The target was an ABM domain-containing protein from bacteria.

Target sequence: MEKIVIVKWRIKQSEAPRLLKLLPELAERTRAEAGNVSYAVYQSEQDPCELLLHEHYVDAAAAEAHKQSEHYQRIVVNEIIPHLELREVALVTRFA

Starting nanobody (VHH), numbered sequentially along the chain: QVQLVESGGGLVQAGGSLRLSCAASGFTFSDYLMAWYRQAPGKQRELVAAINPLGSATYADFVKGRFTISRGNAKNTVYLQMNSLSVEDTAVYYCATYDVGDPPRLKSYWGQGTQVTVSS

The two are predicted to dock like this:
């Protein structure tokens, strides 16, 4: 069963210029994962510190492998998460 | 229009081998991840293997080294070599791809499936 993850982040304003620069590498390396179907990062038009992520994996094991990857640990866990004012994660299925 | 057409299924004795093929058309094949799924009667569809545009592959745990996914980009075809088959491998096997287009359509694309039946 494929897995779709929708993530919302709000990055602390003082850190956003530095942390936003890490996102192109995060996306590129995630898309290279064997089990990643797609990975898109959207920035809010109203608040440049707010991001919406759409992640698509071939199954639950692939989604878990993403969380164990070097780029996830270095960029998401060590750099981004400590500076999030908001983190929402939704596991979703296609409704329509 | 995206089309995926599986072939190579059939009846095989336990311990035997089969090679599945999936001919793809209607998109730039080399740019997209390709996957094999299977569905046995009364069970949910499950991943068997996937191969990304870089040639990197992932496999379900139940494969245990018995299957190999590969792609021939010049032939727009993805393959599944299945060895050491057991009765538990009996299922309809589906070829899949996702999110084709520019801009991408956030959609799953499936073939019609090919039946694999493993007899004891």
């Amino acid at each position: 069963m494929e897995k779709i993850v929708i993530v919302k982040w709000r990055i602390k304003q003082s850190e956003a210029p530095r942390l936003l620069k890490l996102l192109p590498e995060l996306a590129e390396r995630t898309r290279a994962e064997a089990g990643n179907v797609s990975y898109a990062v959207y920035q809010s038009e109203q608040d440049p510190c707010e991001l919406l992520l759409h992640e698509h994996y071939v199954d639950a094991a692939a989604a878990e492998a993403h969380k164990q990857s070097e780029h996830y640990q270095r960029i998401v866990v060590n750099e981004i998460i400590p500076h999030l004012e908001l983190r929402e994660v939704a596991l979703v299925t296609r409704f329509a | 229009q995206v089309q995926l057409v599986e072939s190579g299924g059939g009846l095989v004795q336990a311990g035997g081998s089969l090679r599945l093929s999936c001919a793809a058309s209607g998109f730039t094949f080399s740019d997209y991840l390709m996957a094999w799924y299977r569905q046995a009667p009364g069970k949910q569809r499950e991943l068997v293997a996937a191969i990304n545009p870089l040639g990197s592959a992932t496999y379900a745990d139940f494969v245990k080294g018995r299957f190999t996914i590969s792609r021939g980009n010049a032939k727009n075809t993805v393959y599944l070599q299945m060895n050491s088959l057991s009765v538990e491998d009996t299922a309809v096997y589906y070829c899949a791809t996702y999110d084709v287009g520019d801009p991408p359509r956030l959609k799953s694309y499936w073939g019609q499936g090919t039946q694999v039946t493993v007899s004891s």

All structures and changes in binding described here were computed, and none was measured in the lab.

## Design 1: Ala57 and Lys107

After the binder swaps Ala57 to Glu and Lys107 to Glu, predicted affinity was about level with that of the starting nanobody, which remained the parent sequence. Position 57 in CDR2 only grazed target Ala34 before and after, as did position 107 in CDR3 with target Arg94. Binder Asn52 gained a hydrogen bond to the backbone of target Glu33. Glutamate can pair with arginine, but the contact was probably too marginal to matter.

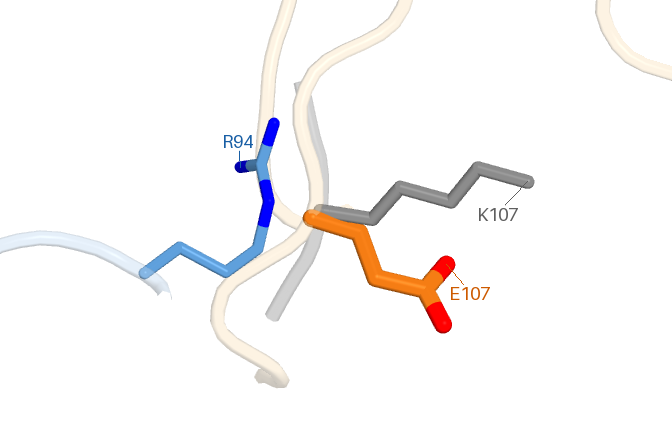
Lys107 to Glu beside target Arg94, with the old side chain in gray, the new one in orange and the target in blue. Only one of the repeated predictions is pictured each time, with dashes for its possible hydrogen bonds; the text follows the consensus of the predictions, so the two can differ.

## Design 2: Leu54 and Ser108

Carrying Leu54 to Ile and Ser108 to Glu, the binder formed a far weaker predicted interaction than the parent sequence did. Leu54 in CDR2 had rested against target Ala32, and Ser108 in CDR3 had hydrogen-bonded to target Glu2. The variant could not be placed reliably on the target. Either the altered branching at 54 or an acid facing another acid might have been responsible.

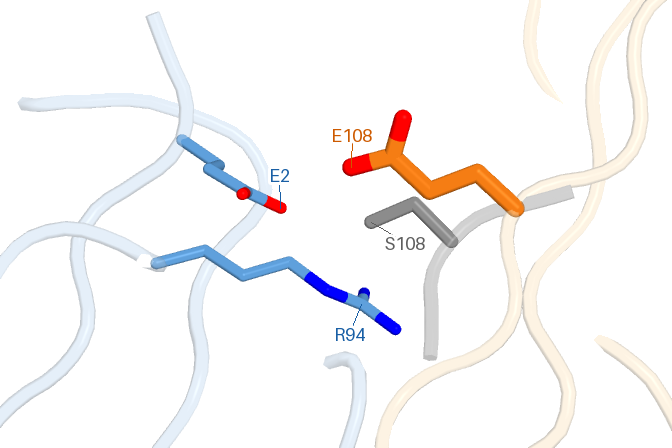
Ser108 to Glu with target Glu2 and Arg94.

## Design 3: Ala57 and Tyr98

The variant with Ala57 to Trp and Tyr98 to Lys was predicted to bind far more weakly than the parent sequence. The ring of Tyr98 in CDR3 had lain against target Glu2, Val37 and His56, while Ala57 only skimmed target Ala34. No dependable complex emerged. Lysine may have been a poor substitute for a broad aromatic face, though the bulky tryptophan could also have interfered.

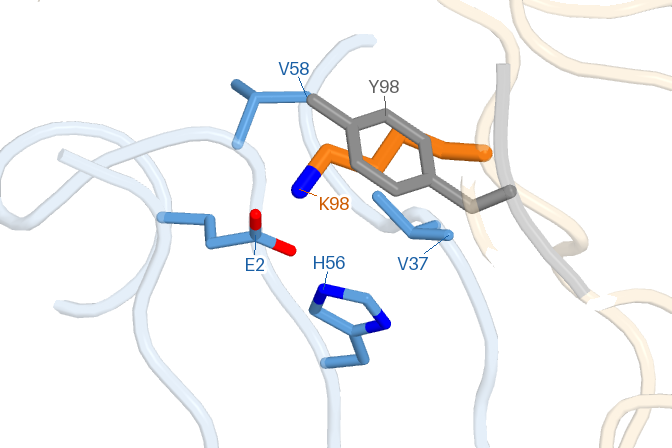
Tyr98 to Lys laid onto the parent's pose, with target Glu2, Val37, His56 and Val58.

## Design 4: Ser108

Once Ser108 to Glu was made alone, the binder was expected to hold the target far more loosely than the parent sequence did. Its position on the target became uncertain. A small hydrogen-bond donor to target Glu2 had become a longer, negatively charged side chain, so repulsion was a plausible cause. This swap was enough to account for design 2, leaving the effect of Leu54 to Ile unknown.

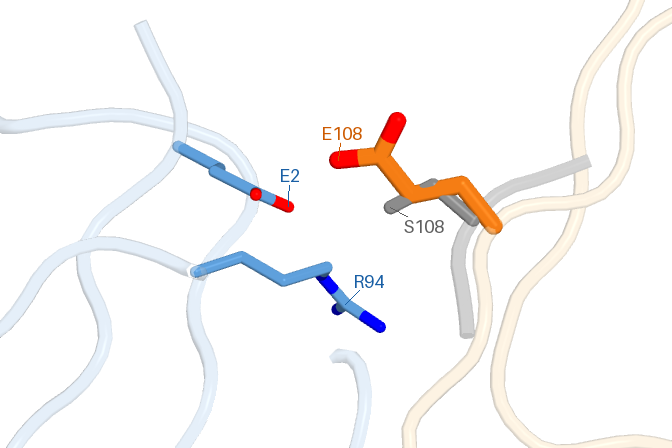
Ser108 to Glu near target Glu2 and Arg94.

## Design 5: Tyr98 and Asp99

Relative to the parent sequence, Tyr98 to Phe and Asp99 to Trp made the nanobody a far poorer predicted binder. Asp99 in CDR3 had hydrogen-bonded to Ser38 and His56 on the target's strands, and the variant had no trustworthy placement. Phenylalanine kept the ring that had met target Glu2, Val37 and His56, whereas tryptophan replaced a compact carboxylate with a large aromatic group. The latter seemed more disruptive, but this design did not separate them.

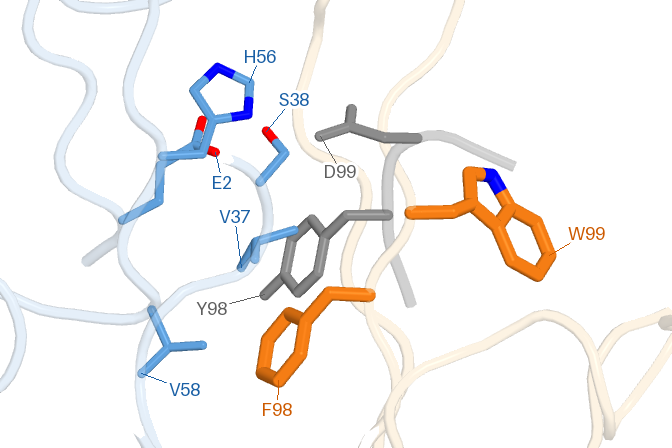
Tyr98 to Phe and Asp99 to Trp with target Glu2, Val37, Ser38, His56 and Val58.

## Design 6: Leu33

When Leu33 to Tyr was introduced into the parent sequence, modelled binding was greatly weakened. Leu33 in CDR1 had nestled against target Val37 and Val58, a nonpolar patch well suited to an aliphatic side chain. Tyrosine is longer, more rigid and polar at its tip, and probably did not fit, although the variant's structure was too uncertain to show a clash.

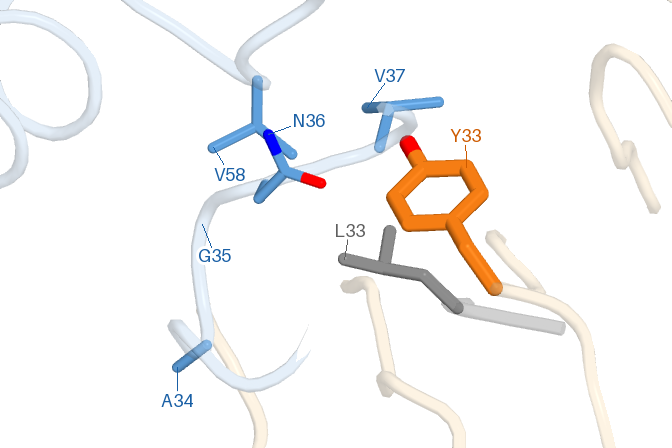
Leu33 to Tyr with target Ala34, Gly35, Asn36, Val37 and Val58.

## Design 7: Asp99

After Asp99 to Gly, the binder showed a large loss in predicted affinity relative to the parent sequence. No clear binding arrangement remained. Glycine removed the side chain that had hydrogen-bonded to target Ser38 and His56. Since nothing bulky was added, the result suggested a need for the aspartate itself, though extra flexibility in CDR3 may have contributed.

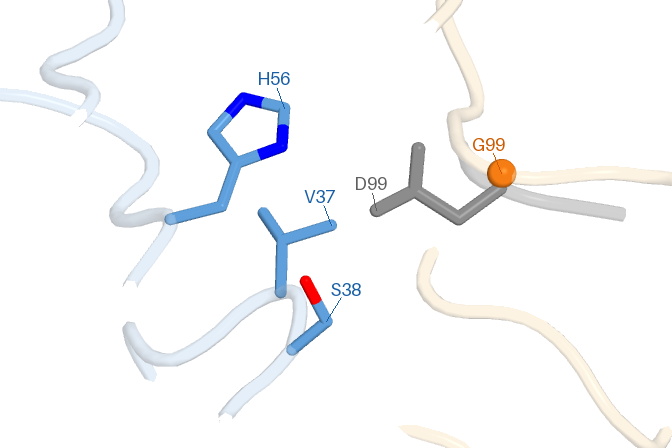
Asp99 to Gly with target Val37, Ser38 and His56.

## Design 8: Tyr32 and Ser56

Carrying Tyr32 to Asn and Ser56 to Ile, the binder had a much weaker computed interaction than the parent sequence. Ser56 in CDR2 had sat against target Ala34, while binder Tyr32 in CDR1 had made no lasting contact. The new contacts could not be established. Branched isoleucine may have fitted badly against the target's loop, or losing the tyrosine may have unsettled the binder's own loops.

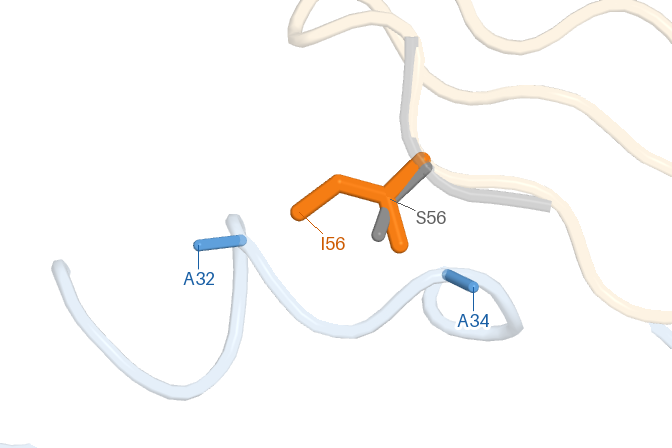
Ser56 to Ile with target Ala32 and Ala34.

## Design 9: Ser56

The Ser56 to Arg variant was predicted to bind more strongly than the parent sequence. Arginine kept the contact with target Ala34 and added a hydrogen bond to the backbone of target Ala32. That residue lies where a helix gives way to a loop, a place where backbone carbonyls are often exposed, which probably suited a long, flexible donor. This design became the parent sequence.

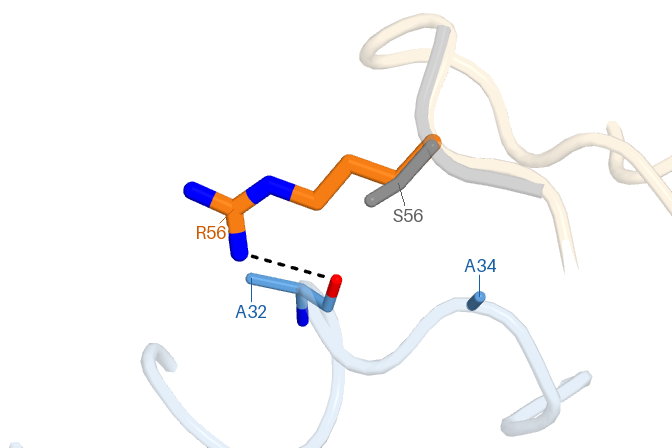
Ser56 to Arg with target Ala32 and Ala34.

## Design 10: Thr58 and Lys107

Once Thr58 to Asp and Lys107 to Tyr were in place, the nanobody was modelled as binding far more loosely than the parent sequence. Binder Thr58 had leaned on target Ala34, and Lys107 had only brushed target Arg94. The variant's placement was unresolved. A charge beside nonpolar alanine could have been costly, but the tyrosine's share was unknown.

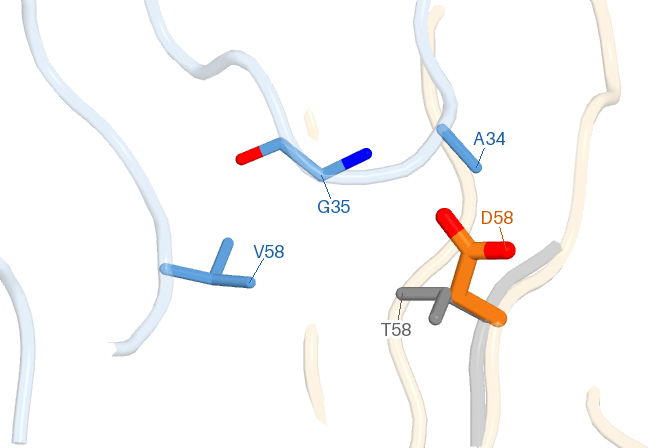
Thr58 to Asp laid onto the parent's pose, with target Ala34, Gly35 and Val58.

## Design 11: Pro103

Relative to the parent sequence, Pro103 to Ser made the nanobody a much poorer binder in the prediction. Pro103 in CDR3 had no persistent contact with the target, and the variant gave no reliable complex, so contacts did not explain the result. Proline restricts the backbone and may have helped hold the loop in shape.

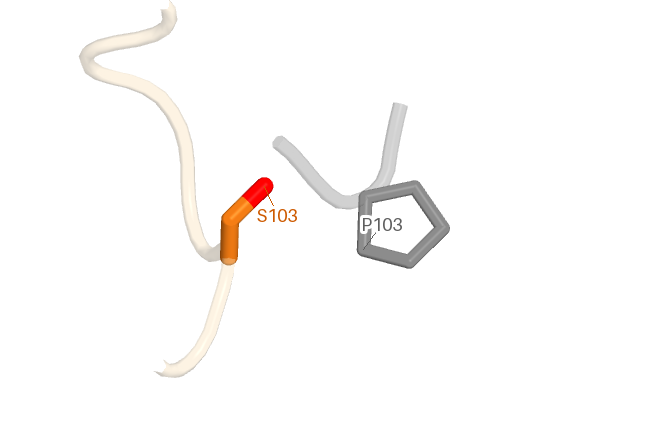
Pro103 to Ser laid onto the parent's pose, with no target residue close enough to draw.

## Design 12: Arg56 and Asp99

When Arg56 to Met and Asp99 to Thr were introduced into the parent sequence, predicted binding fell sharply. The binder found no well-defined position. Methionine could not donate arginine's hydrogen bond to target Ala32, and threonine lacked the carboxylate that had engaged target Ser38 and His56. Either loss might have been enough.

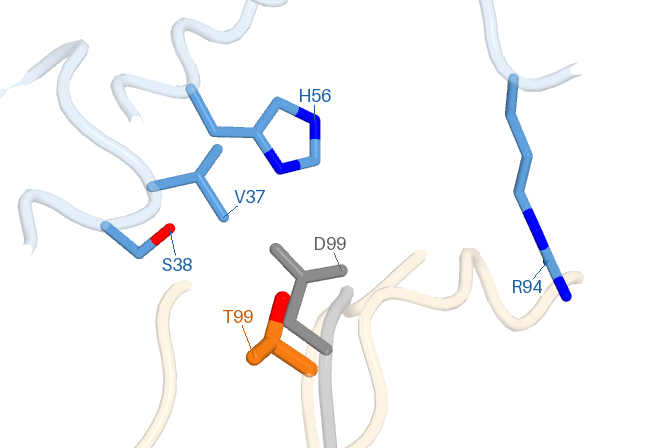
Asp99 to Thr with target Val37, Ser38, His56 and Arg94.

## Design 13: Arg56 and Leu106

After Arg56 to Tyr and Leu106 to Val, computed affinity was far below that of the parent sequence. Arg56 had engaged target Ala32 and Ala34. Leu106 in CDR3 had pressed against target His54, its backbone hydrogen-bonding to target Arg94. Without a dependable structure, a stiff ring at 56 and branching close to the backbone at 106 both remained possible causes.

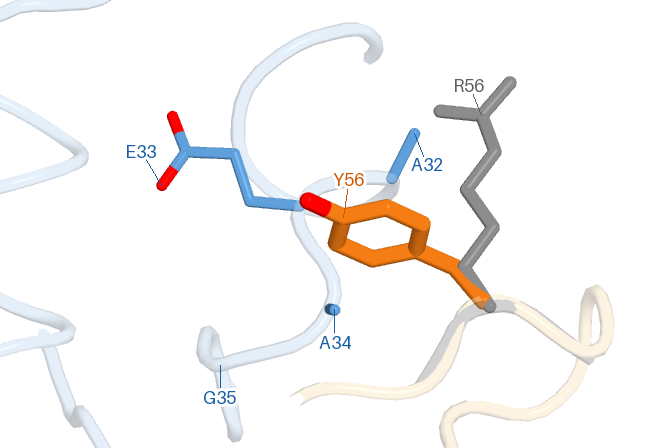
Arg56 to Tyr laid onto the parent's pose, with target Ala32, Glu33, Ala34 and Gly35.

## Design 14: Tyr98 and Leu106

Carrying Tyr98 to Phe and Leu106 to Ala, the binder formed a far stronger predicted interaction than the parent sequence did. Phe98 kept the ring's contacts with target Glu2, Val37 and His56. Ala106 gave up leucine's packing and backbone hydrogen bond, and only skirted target Ile4, His54, His56 and Arg94.

Elsewhere, packing was gained between binder Ala50 and target Val58, binder Asp99 and target Val37, and binder Pro104 and target Ser38. Binder Ser108 lost its hydrogen bond to target Glu2, so that bond appeared dispensable. The smaller side chains may have let CDR3 settle closer to the target's strands, though neither swap could be credited alone. Both joined Arg56 in the new parent sequence.

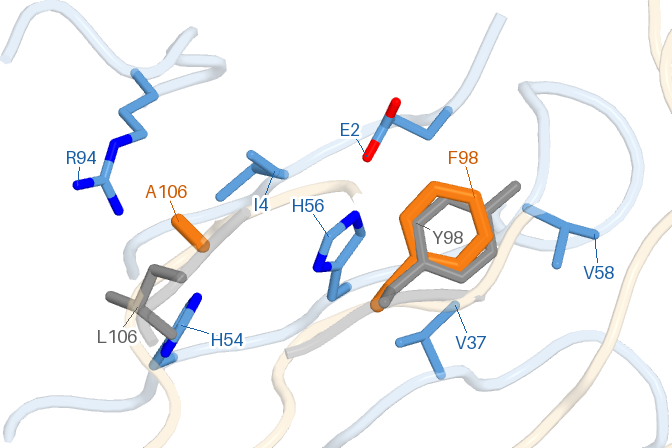
Tyr98 to Phe and Leu106 to Ala with target Glu2, Ile4, Val37, His54, His56, Val58 and Arg94.

## Design 15: Asn52

The Asn52 to Arg variant was expected to show far weaker binding than the parent sequence. Asn52 in CDR2 had hydrogen-bonded to the backbone of target Ala32 and Glu33, and the variant could not be positioned with confidence. Arginine had suited nearby position 56, but here a short amide already reached the target, probably leaving no room for a longer donor.

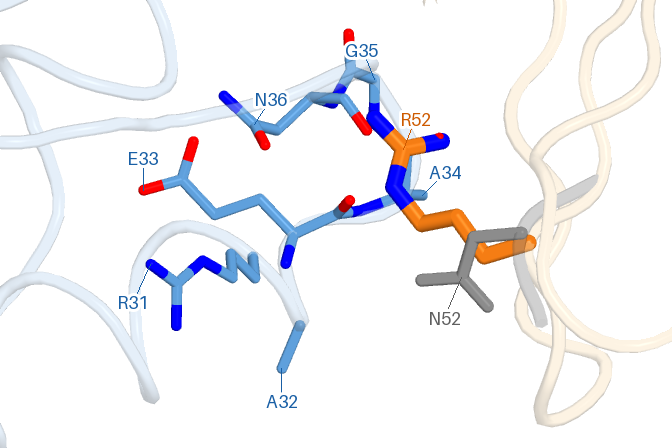
Asn52 to Arg laid onto the parent's pose, with target residues Arg31 through Asn36.

## Design 16: Pro104

Once Pro104 to Ala was made, the nanobody was predicted to bind about as before, and the parent sequence was retained. Pro104 in CDR3 had rested on target Ser38, whereas alanine made only glancing contact with target Tyr42 and His54. The backbone of binder Pro103 gained a hydrogen bond to target His54, which may have offset the lost packing.

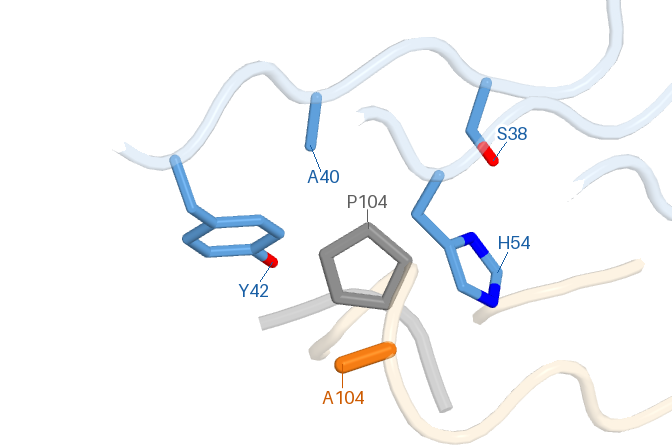
Pro104 to Ala with target Ser38, Ala40, Tyr42 and His54.

## Design 17: Arg56 and Ala106

Relative to the parent sequence, Arg56 to Ile and Ala106 to Leu gave a far poorer predicted binder. Its placement was uncertain. Isoleucine could not supply the side-chain hydrogen bond to target Ala32, and leucine restored bulk near target His54. Earlier parent sequences had accommodated that leucine, but its cost alongside Phe98 was not isolated.

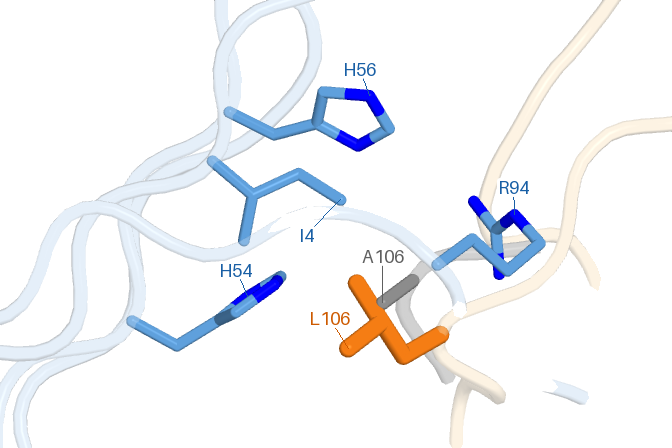
Ala106 to Leu with target Ile4, His54, His56 and Arg94.

## Design 18: Arg56

When Arg56 to Ile alone was introduced into the parent sequence, computed binding was greatly weakened. Arginine's hydrogen bond to target Ala32 and its packing against Ala34 disappeared, and isoleucine made no consistent contact. The binder shifted, losing the contacts of its Ala50 with target Val58 and its Asp99 with target Val37, along with the hydrogen bond from its Asn52 to target Glu33. Arg56 therefore seemed to help seat the wider interface.

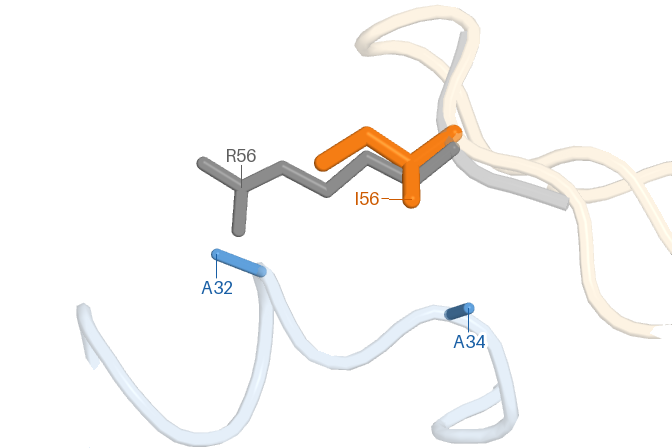
Arg56 to Ile with target Ala32 and Ala34.

## Design 19: Phe98 and Asp99

After Phe98 to Lys and Asp99 to Gln, the binder showed a large drop in predicted affinity from the parent sequence. No credible complex was obtained. The swaps removed both the ring lying against target Glu2, Val37 and His56 and the carboxylate bonded to target Ser38 and His56. Glutamine can form hydrogen bonds but is longer and uncharged, so either swap could have contributed.

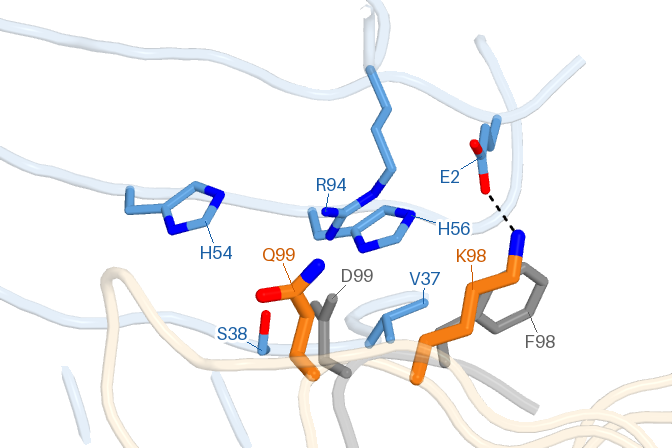
Phe98 to Lys and Asp99 to Gln with target Glu2, Val37, Ser38, His54, His56 and Arg94.

## What the predictions favored

The best overall was design 14, which carried Ser56 to Arg, Tyr98 to Phe and Leu106 to Ala. It had a confidently modelled interface and was predicted to bind far better than the starting nanobody.

Final sequence: QVQLVESGGGLVQAGGSLRLSCAASGFTFSDYLMAWYRQAPGKQRELVAAINPLGRATYADFVKGRFTISRGNAKNTVYLQMNSLSVEDTAVYYCATFDVGDPPRAKSYWGQGTQVTVSS

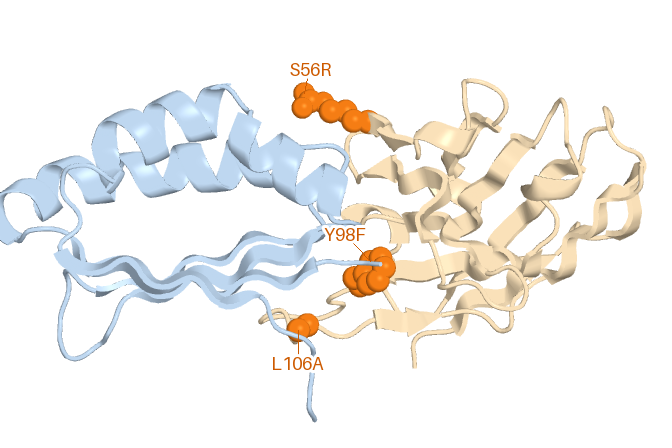
The final complex, with the target in pale blue, the binder in pale orange and the side chains that differ from the start as orange spheres.

Along target Ala32 to Ala34, the predictions favored donors of the appropriate reach to the target backbone: short Asn52 and long Arg56 on the binder, with Leu54 and Thr58 packed alongside. Around target Val37 and Val58, the modelled interface used aliphatic side chains at binder Leu33, Leu47 and Ala50, while framework Tyr37 hydrogen-bonded to the backbone of target Val58. Framework Arg45 and Trp110 lay against target Met1. Ala50 and the framework positions were never varied.

On the target's strands, the predictions favored an aromatic ring at binder position 98 and a small residue at 106, best as Phe98 together with Ala106. They also favored Asp99 bonded to target Ser38 and His56, and every design that replaced it fared far worse. Binder Lys107 and the backbone of Arg105 met target Arg94, and binder Pro104 tolerated alanine.

The binder swaps to avoid, each predicted to be very costly alone, were Leu33 to Tyr, Asn52 to Arg, Arg56 to Ile, Asp99 to Gly, Pro103 to Ser and Ser108 to Glu. Together they argued against crowding close contacts, removing the polar anchors at 56 and 99, loosening CDR3 at position 103, or setting an acid opposite target Glu2.